Side-chain swaps in a minibinder against a Paenibacillus CARDB domain-containing protein

The site on this Paenibacillus CARDB domain-containing protein posed a mixed chemical problem. A helix carried positively charged lysine and arginine beside hydrophobic methionine, valine and leucine. It led into a loop with backbone groups available for hydrogen bonding, next to strands that mixed polar and nonpolar side chains. A binder had to cover the greasy patches while finding partners for the polar groups it took out of water.

Target sequence: MKIKTSAKRVLKSRTMKSKVNTLLKKQVQVKNTTSNVRSTGVLKKNPSTTVAHTEVMNRGSSPVTVTVMVFNWDSNSPVRIGNNTVTIPANTLRFFNTNLTGVDDHYEVVVILPTTSNVIVNHFGTAGNVPQVGNVVLDRDFISIML

Starting minibinder, 94 residues: DDEFTEDEKALIREILRVLKKYAEELEKEYGLKAYASEIGIFILSFAQDLEEIIKFNFDPGSPGSPGSPIAGYTPDQKLDYIDSKLDELLRLLQ

The predicted pose of the binder on its target:
């Protein structure tokens, strides 16, 4: 009989629910809005491209938290289809993959970085891990935007 | 003990809903640059953790979550993690 474990779990849930009720009463605000929002621009998807593969390398001395988003632009308006946030250790590489199933013609990759970074971002639209013509954007070709 | 209860699943889904509400509010007010801020990063990271728990740990026989720092946690340990994240979120909103 796990009556003790069950009672502990119930109390934990009740405590957490109280915290959620407190959160529902609060407003969220950003104190500092300086940011590095970088975009590939809208890319014409090579018909063979099936994955938006983005590599983010942190050459800095401390961890960096990075968010990579992918948007489907087939409707001439952005539909977010990928949203991944990862903390990348110093001197480490991480990969972000978003399946492009359902994207017929146009997609965009957006990378959100902290205000200061030794971070290199390269994007590769791939088929079977092979970069596809017209779907490669190297770090220097990303555009900083003020969204 | 080895699975989340229905009440715990409902709680996790409710927390995710609150996080998504906050994310929508931030994007409306500040655009995507909100996610370079401490609270924006926290909200997205916490929401992603909960989405992975829902996707990989709510149903028996679901595939395991690959590479997550909490993938090996028991349900009780995951609840402790979520609880600590709620405490941090409350702190950030002060």
């Amino acid at each position: 009989m796990k009556i003790k474990t069950s009672a502990k779990r119930v109390l934990k849930s009740r405590t957490m629910k109280s915290k959620v009720n407190t959160l529902l009463k609060k407003q969220v605000q950003v104190k500092n809005t300086t940011s590095n929002v970088r975009s590939t621009g809208v890319l014409k998807k090579n018909p063979s491209t099936t994955v938006a593969h983005t590599e983010v390398m942190n050459r800095g001395s401390s961890p960096v938290t990075v968010t990579v988003m992918v948007f489907n632009w087939d409707s001439n308006s952005p539909v977010r289809i990928g949203n991944n946030t990862v903390t990348i250790p110093a001197n480490t590489l991480r990969f972000f993959n978003t399946n492009l199933t359902g994207v017929d013609d146009h997609y965009e990759v957006v990378v959100i970085l902290p205000t200061t970074s030794n971070v290199i971002v390269n994007h590769f639209g791939t088929a079977g891990n092979v970069p596809q013509v017209g779907n490669v954007v190297l770090d220097r070709d990303f555009i900083s935007i003020m969204l | 003990d080895d699975e989340f209860t229905e009440d715990e699943k409902a709680l996790i889904r409710e927390i995710l809903r609150v996080l998504k509400k906050y994310a929508e509010e931030l994007e409306k007010e500040y655009g995507l640059k909100a996610y370079a801020s401490e609270i924006g990063i926290f909200i997205l990271s916490f929401a992603q953790d909960l989405e992975e728990i829902i996707k990989f740990n709510f149903d028996p026989g679901s595939p395991g979550s690959p590479g997550s720092p909490i993938a090996g946690y028991t349900p009780d340990q995951k609840l402790d993690y979520i609880d600590s994240k709620l405490d941090e979120l409350l702190r950030l909103l002060q």

All structures and outcomes here came from computational predictions of the interface, not from measurement.

At the start, binder helices 1 and 4 lay against the target helix and the beginning of its loop, while helices 2 and 3 reached the strands. Each round made its swaps on the running best, initially this design.

Round 1 swapped E14D and E25Q, and the predicted effect on binding was neutral. In binder helix 1, Glu14 had rested on target Val20, whereas the shorter aspartate kept no lasting contact. Gln25 settled against target Val28, which the glutamate had only grazed. The loss and gain may have offset each other, and neither swap was kept.

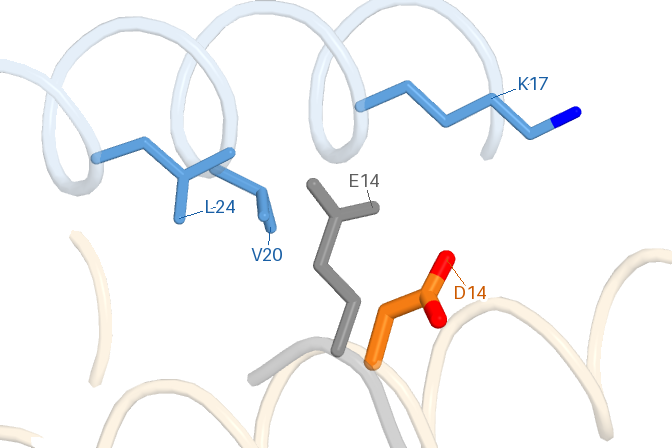
E14D near target Lys17, Val20 and Leu24, with the old side chain gray, the new one orange and target residues blue. Each close-up shows one of several predicted models, with close polar atoms joined by dashes; the description keeps to bonds found in a majority of the models.

Round 2 made Y22A and E27W, giving a variant predicted to bind about as tightly as the running best. Alanine removed binder Tyr22's hydrogen bond to the target Leu23 backbone and most of its contact with Leu23 and Val28. Further along helix 1, Trp27 exchanged a salt bridge with target Arg80 for contact with Phe71. The new aromatic contact may have compensated, or the lost interactions may have mattered little. The starting design stayed.

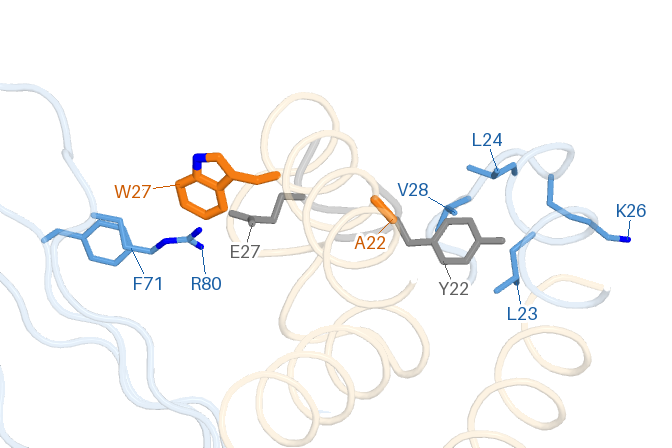
Y22A and E27W with target Leu23, Val28, Phe71 and Arg80.

In round 3, the Y22L and L89F variant performed on par with the running best in the model. Binder Leu22 still met target Val28 but had no hydroxyl to offer the backbone. In helix 4, Phe89 covered target Leu23 as leucine had, so the larger ring found no new partner. Both swaps were set aside.

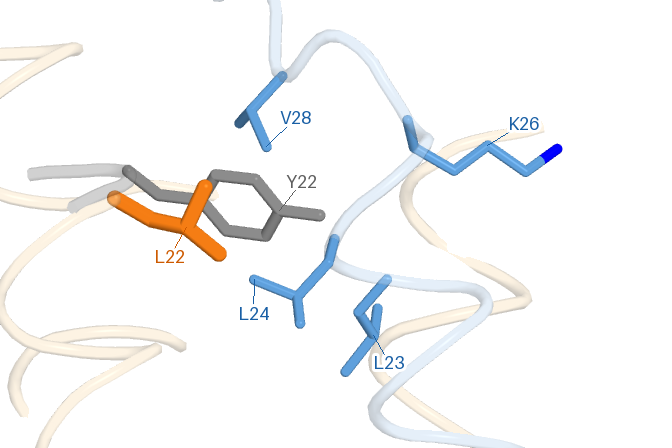
Y22L beside target Leu23, Leu24, Lys26 and Val28.

Round 4 introduced A23F and Q48N, which were predicted to favor complex formation. Position 23 in binder helix 1 had no stable target contact before or after. In helix 3, Gln48 had hydrogen-bonded to the target Thr85 backbone, while the shorter asparagine only brushed that strand. These local contacts did not explain the gain. Elsewhere, binder Tyr35 picked up contact with target Thr67 and a hydrogen bond to Asn83, and binder Tyr22 bonded to the target Lys26 backbone, so the binder may have shifted into a better fit. The pair was carried forward.

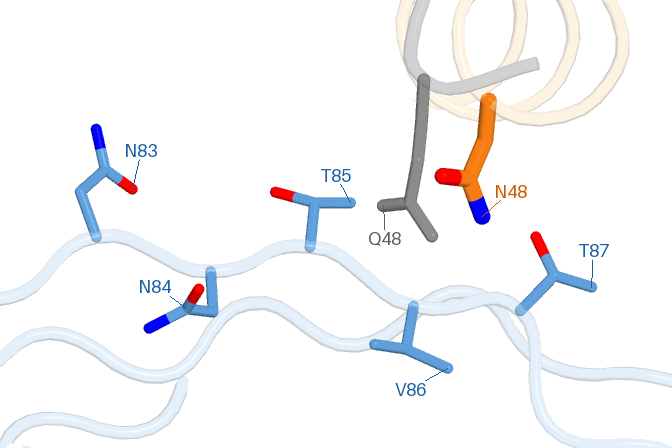
Q48N alongside target Asn83, Thr85, Val86 and Thr87.

Round 5 brought V18T and E27D, which won on computed binding against the running best. Both helix 1 positions kept their partners: Thr18, similar in shape to valine, lay on target Leu24, and Asp27 preserved the salt bridge to target Arg80. Binder Ala36 gained contact with target Thr33 and a backbone hydrogen bond with Ser35, and binder Glu14 returned to target Val20. Closer pairing with the loop was a plausible cause, though neither swap could be credited alone. Both entered the running best.

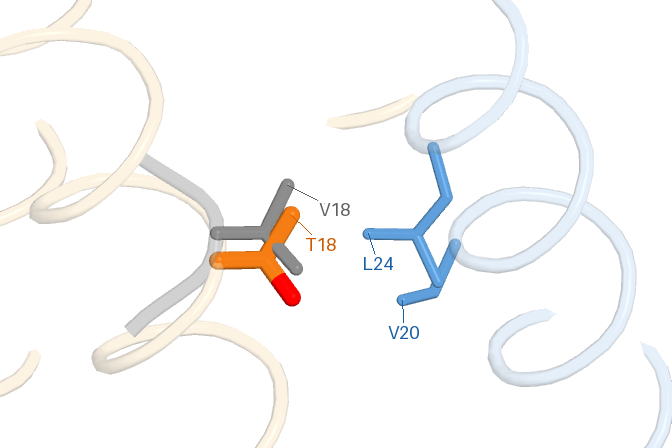
V18T next to target Val20 and Leu24.

Round 6 tried Y35W and D80E, and the modelled effect on binding was negative. Tyr35, in binder helix 2, had lain across target Thr67, Met69, Asn83 and Ile112 while hydrogen-bonding to Arg80 and Asn83. Tryptophan covered the same residues without those bonds. In helix 4, Glu80 retained the salt bridge to target Lys12, although binder Asp76 switched its own from Lys12 to Arg9. The missing tyrosine bonds seemed the likelier cost, and the swaps were dropped.

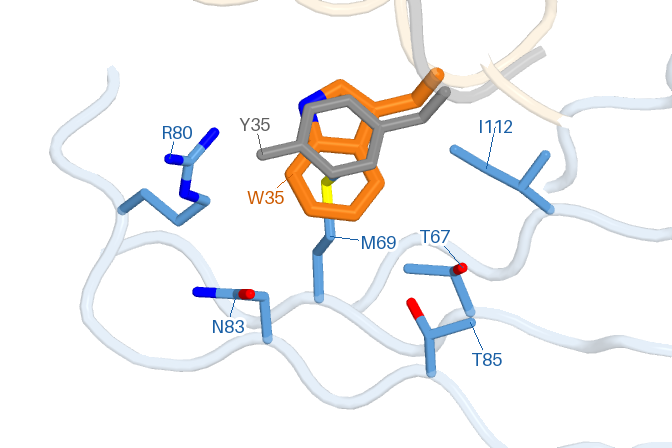
Y35W among target Thr67, Met69, Arg80, Asn83 and Ile112.

With K33S and Y35F in round 7, the binder was predicted to hold the target more loosely. Phe35 preserved the ring's contacts but, lacking a hydroxyl, lost the hydrogen bonds to target Arg80 and Asn83. The short Ser33 gave up most of the lysine's contact with target Thr33 and Leu147. This again suggested that the hydroxyl mattered, though either helix 2 swap could have contributed. Neither was retained.

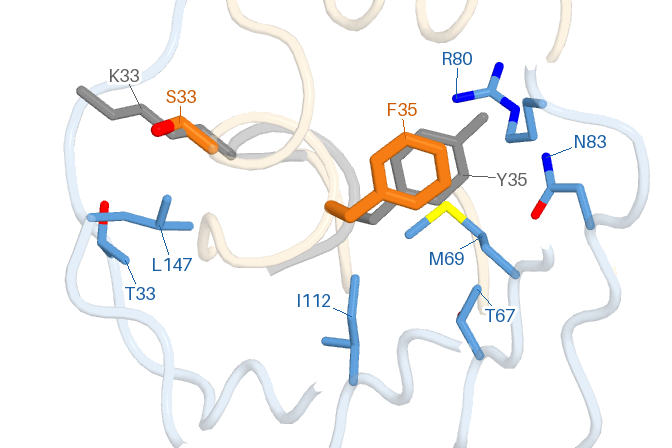
Y35F and K33S with target Thr33, Met69, Arg80, Asn83 and Leu147.

In round 8, the Y35L and A36V variant performed far worse than the running best in the prediction. Of the tyrosine's partners on the target strands, binder Leu35 kept only Met69. Binder Val36 reached target Val37, Ile112 and Leu147 and stayed paired with the Thr34 backbone, but lost alanine's bond with Ser35. Removing the ring while adding a branched neighbor may have changed how helix 2 sat. The running best stood.

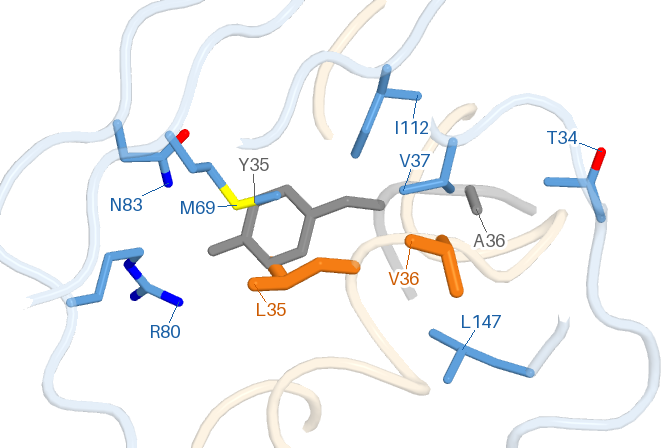
A36V and Y35L near target Thr34, Val37, Met69, Ile112 and Leu147.

Round 9 combined Y30N, A36V and L44R, which were predicted to disfavor complex formation strongly. At the end of binder helix 1, Asn30 kept target Val30 but let go of Gln29. Binder Val36 again reached target Val37 and lost the Ser35 backbone bond. In helix 3, Arg44 traded contact with target Thr85 for a hydrogen bond to Thr67. Such a large loss with Tyr35 still present cast suspicion on valine at position 36, without isolating it. All three were discarded.

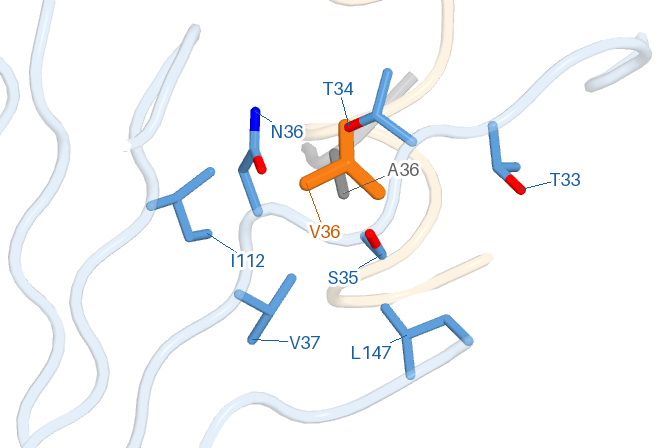
A36V beside target Thr33, Thr34, Ser35 and Val37.

Round 10 made S45N and L86F, which tied with the running best on predicted binding. In binder helix 3, Asn45 hydrogen-bonded to target Thr65, which serine had scarcely reached, but binder Ile41 lost its contact there. In helix 4, Phe86 kept target Lys19 and Val20 while exchanging Met16 for Leu23. Contact appeared to have been mostly redistributed, and the swaps were not kept.

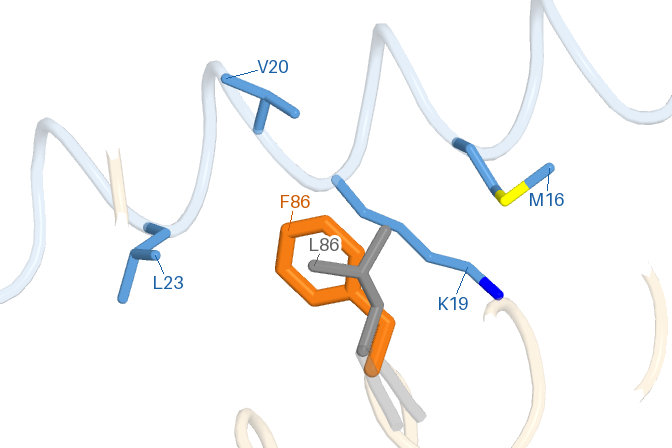
L86F against target Met16, Lys19, Val20 and Leu23.

Round 11 swapped I39Q, I41Q and D76E, and the computed effect on binding was positive. In binder helix 3, position 39 went from nonpolar contact with target Val28 to a hydrogen bond with the Gln29 backbone, and position 41 moved from target Thr65 to Ser35. In helix 4, Glu76 paired with target Lys8, leaving aspartate's partners Arg9 and Lys12. Glutamine's amide may have suited the polar loop better than isoleucine did, but the contributions could not be separated. This variant became the running best.

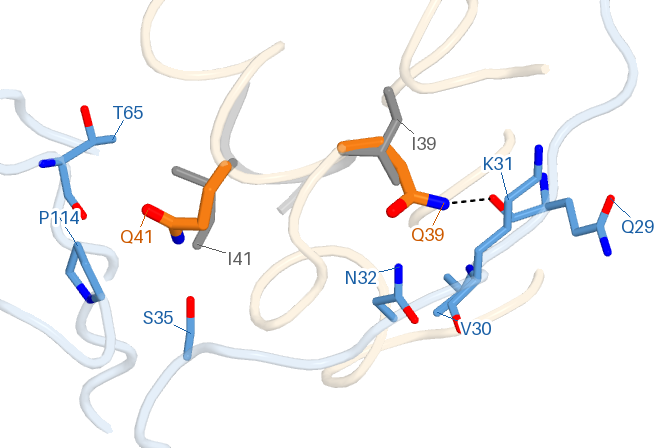
I41Q and I39Q with target Gln29, Val30, Ser35 and Thr65.

With I15M and L79F in round 12, the design was expected to bind much like the running best. Binder Met15 touched target Val20 as isoleucine had. Binder Phe79 lay against target Lys12, Ser13 and Met16, on a helix that leucine had only skimmed. However, binder Leu11 and Leu86 both lost target Met16, so the ring may simply have taken over its neighbors' role. The running best was unchanged.

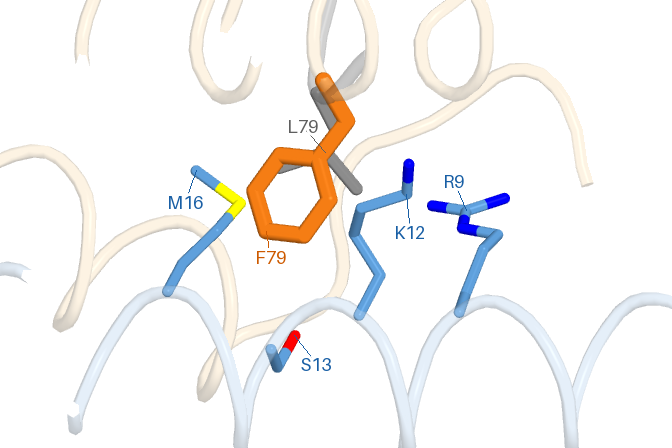
L79F near target Arg9, Lys12, Ser13 and Met16.

In round 13, the D1Q, K33M and Y35L variant performed far worse than the running best in the model. The binder's first residue kept its backbone hydrogen bond to target Arg9, while Met33 made only glancing contact with target Leu147, the lysine's partner. Binder Leu35 held target Met69 and Ile112 but lost Thr67 and the Asn83 hydrogen bond. Leucine here had now accompanied a large loss even with Ala36 intact. None of the swaps was kept.

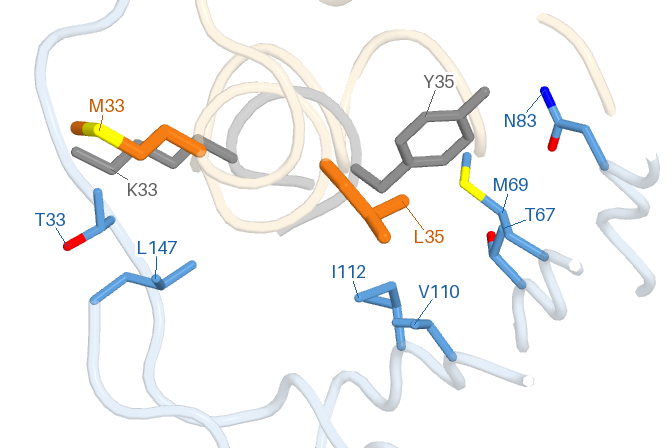
Y35L and K33M among target Thr67, Met69, Asn83, Ile112 and Leu147.

Round 14 tested Q41R and E76D, which were predicted to leave complex formation about the same. Binder Arg41 went beyond glutamine's simple contact, hydrogen-bonding to target Ser35 and the Thr65 backbone and touching Pro114. Binder Asp76 left target Lys8 and returned to Arg9 and Lys12. Losses elsewhere, including the bond from binder Gln39 to target Gln29, may have balanced the additions. The running best kept Gln41 and Glu76.

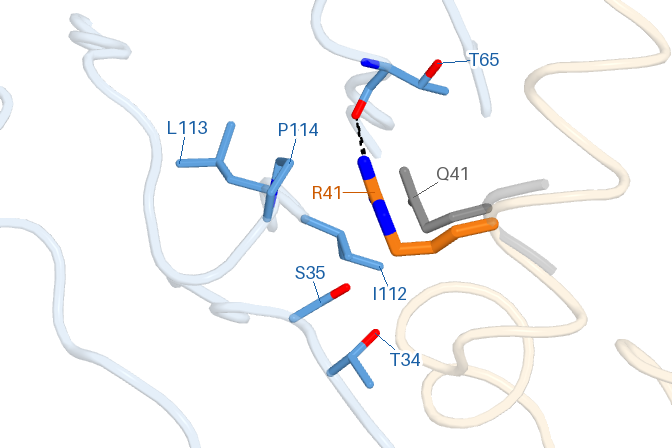
Q41R beside target Ser35, Thr65 and Pro114.

Round 15 paired Y30N with Y35L, which lost heavily to the running best on predicted binding. Binder Asn30 again gave up target Gln29. Binder Leu35 this time reached target Thr67, Met69 and Ile112, yet could not hydrogen-bond to Asn83. Touching the same residues was apparently no substitute for tyrosine's flat ring and hydroxyl, although Asn30 may have shared the blame. Both swaps were rejected.

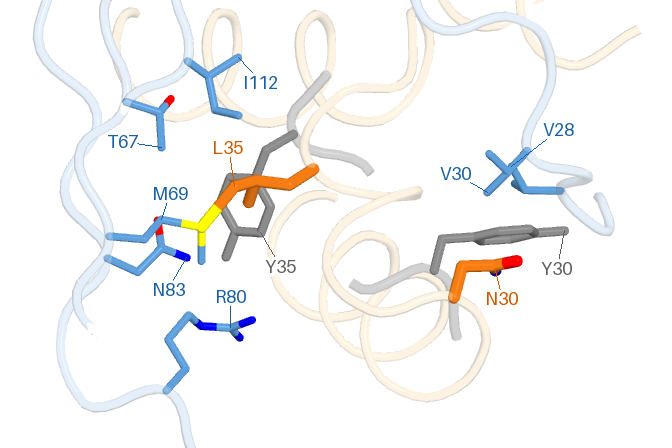
Y35L and Y30N with target Val30, Thr67, Met69, Asn83 and Ile112.

The best design overall came from round 11 and carried V18T, A23F, E27D, I39Q, I41Q, Q48N and D76E. Its predicted binding was far better than that of the start, and its interface was modelled with confidence.

Final sequence: DDEFTEDEKALIREILRTLKKYFEELDKEYGLKAYASEQGQFILSFANDLEEIIKFNFDPGSPGSPGSPIAGYTPEQKLDYIDSKLDELLRLLQ

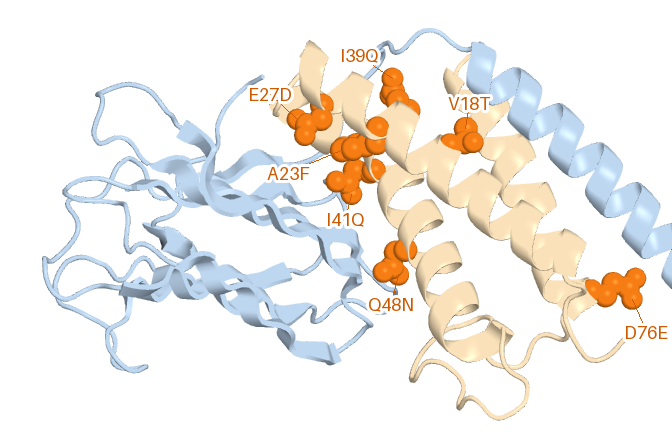
The whole final complex, with the target pale blue, the binder pale orange and side chains that differ from the start as orange spheres.

Taken together, the predictions favored tyrosine at binder position 35, with its ring over target Thr67, Met69 and Ile112 and a hydrogen bond to Asn83. They also favored a small alanine at 36, its backbone paired with target Thr34 and Ser35. Glutamines at binder positions 39 and 41 suited the loop, with arginine tolerated at 41. Along the target helix, the favored design placed binder Leu11, Ile15, Ile82, Leu86, Leu89 and Leu90 over target Met16, Val20 and Leu23. Acidic side chains at binder positions 8, 76, 80, 83 and 87 met the surrounding positive charges. Thr18 with Asp27, and Phe23 with Asn48, were favored as pairs, possibly through indirect effects.

The swaps to avoid, by these predictions, were tryptophan, phenylalanine and especially leucine at binder position 35, valine at 36, asparagine at 30, and perhaps arginine at 44 or replacement of Lys33, although each was tested only alongside other changes. Binder position 22 tolerated smaller side chains, and variants enlarging the helix 4 leucines at 79, 86 or 89 to phenylalanine brought no predicted gain.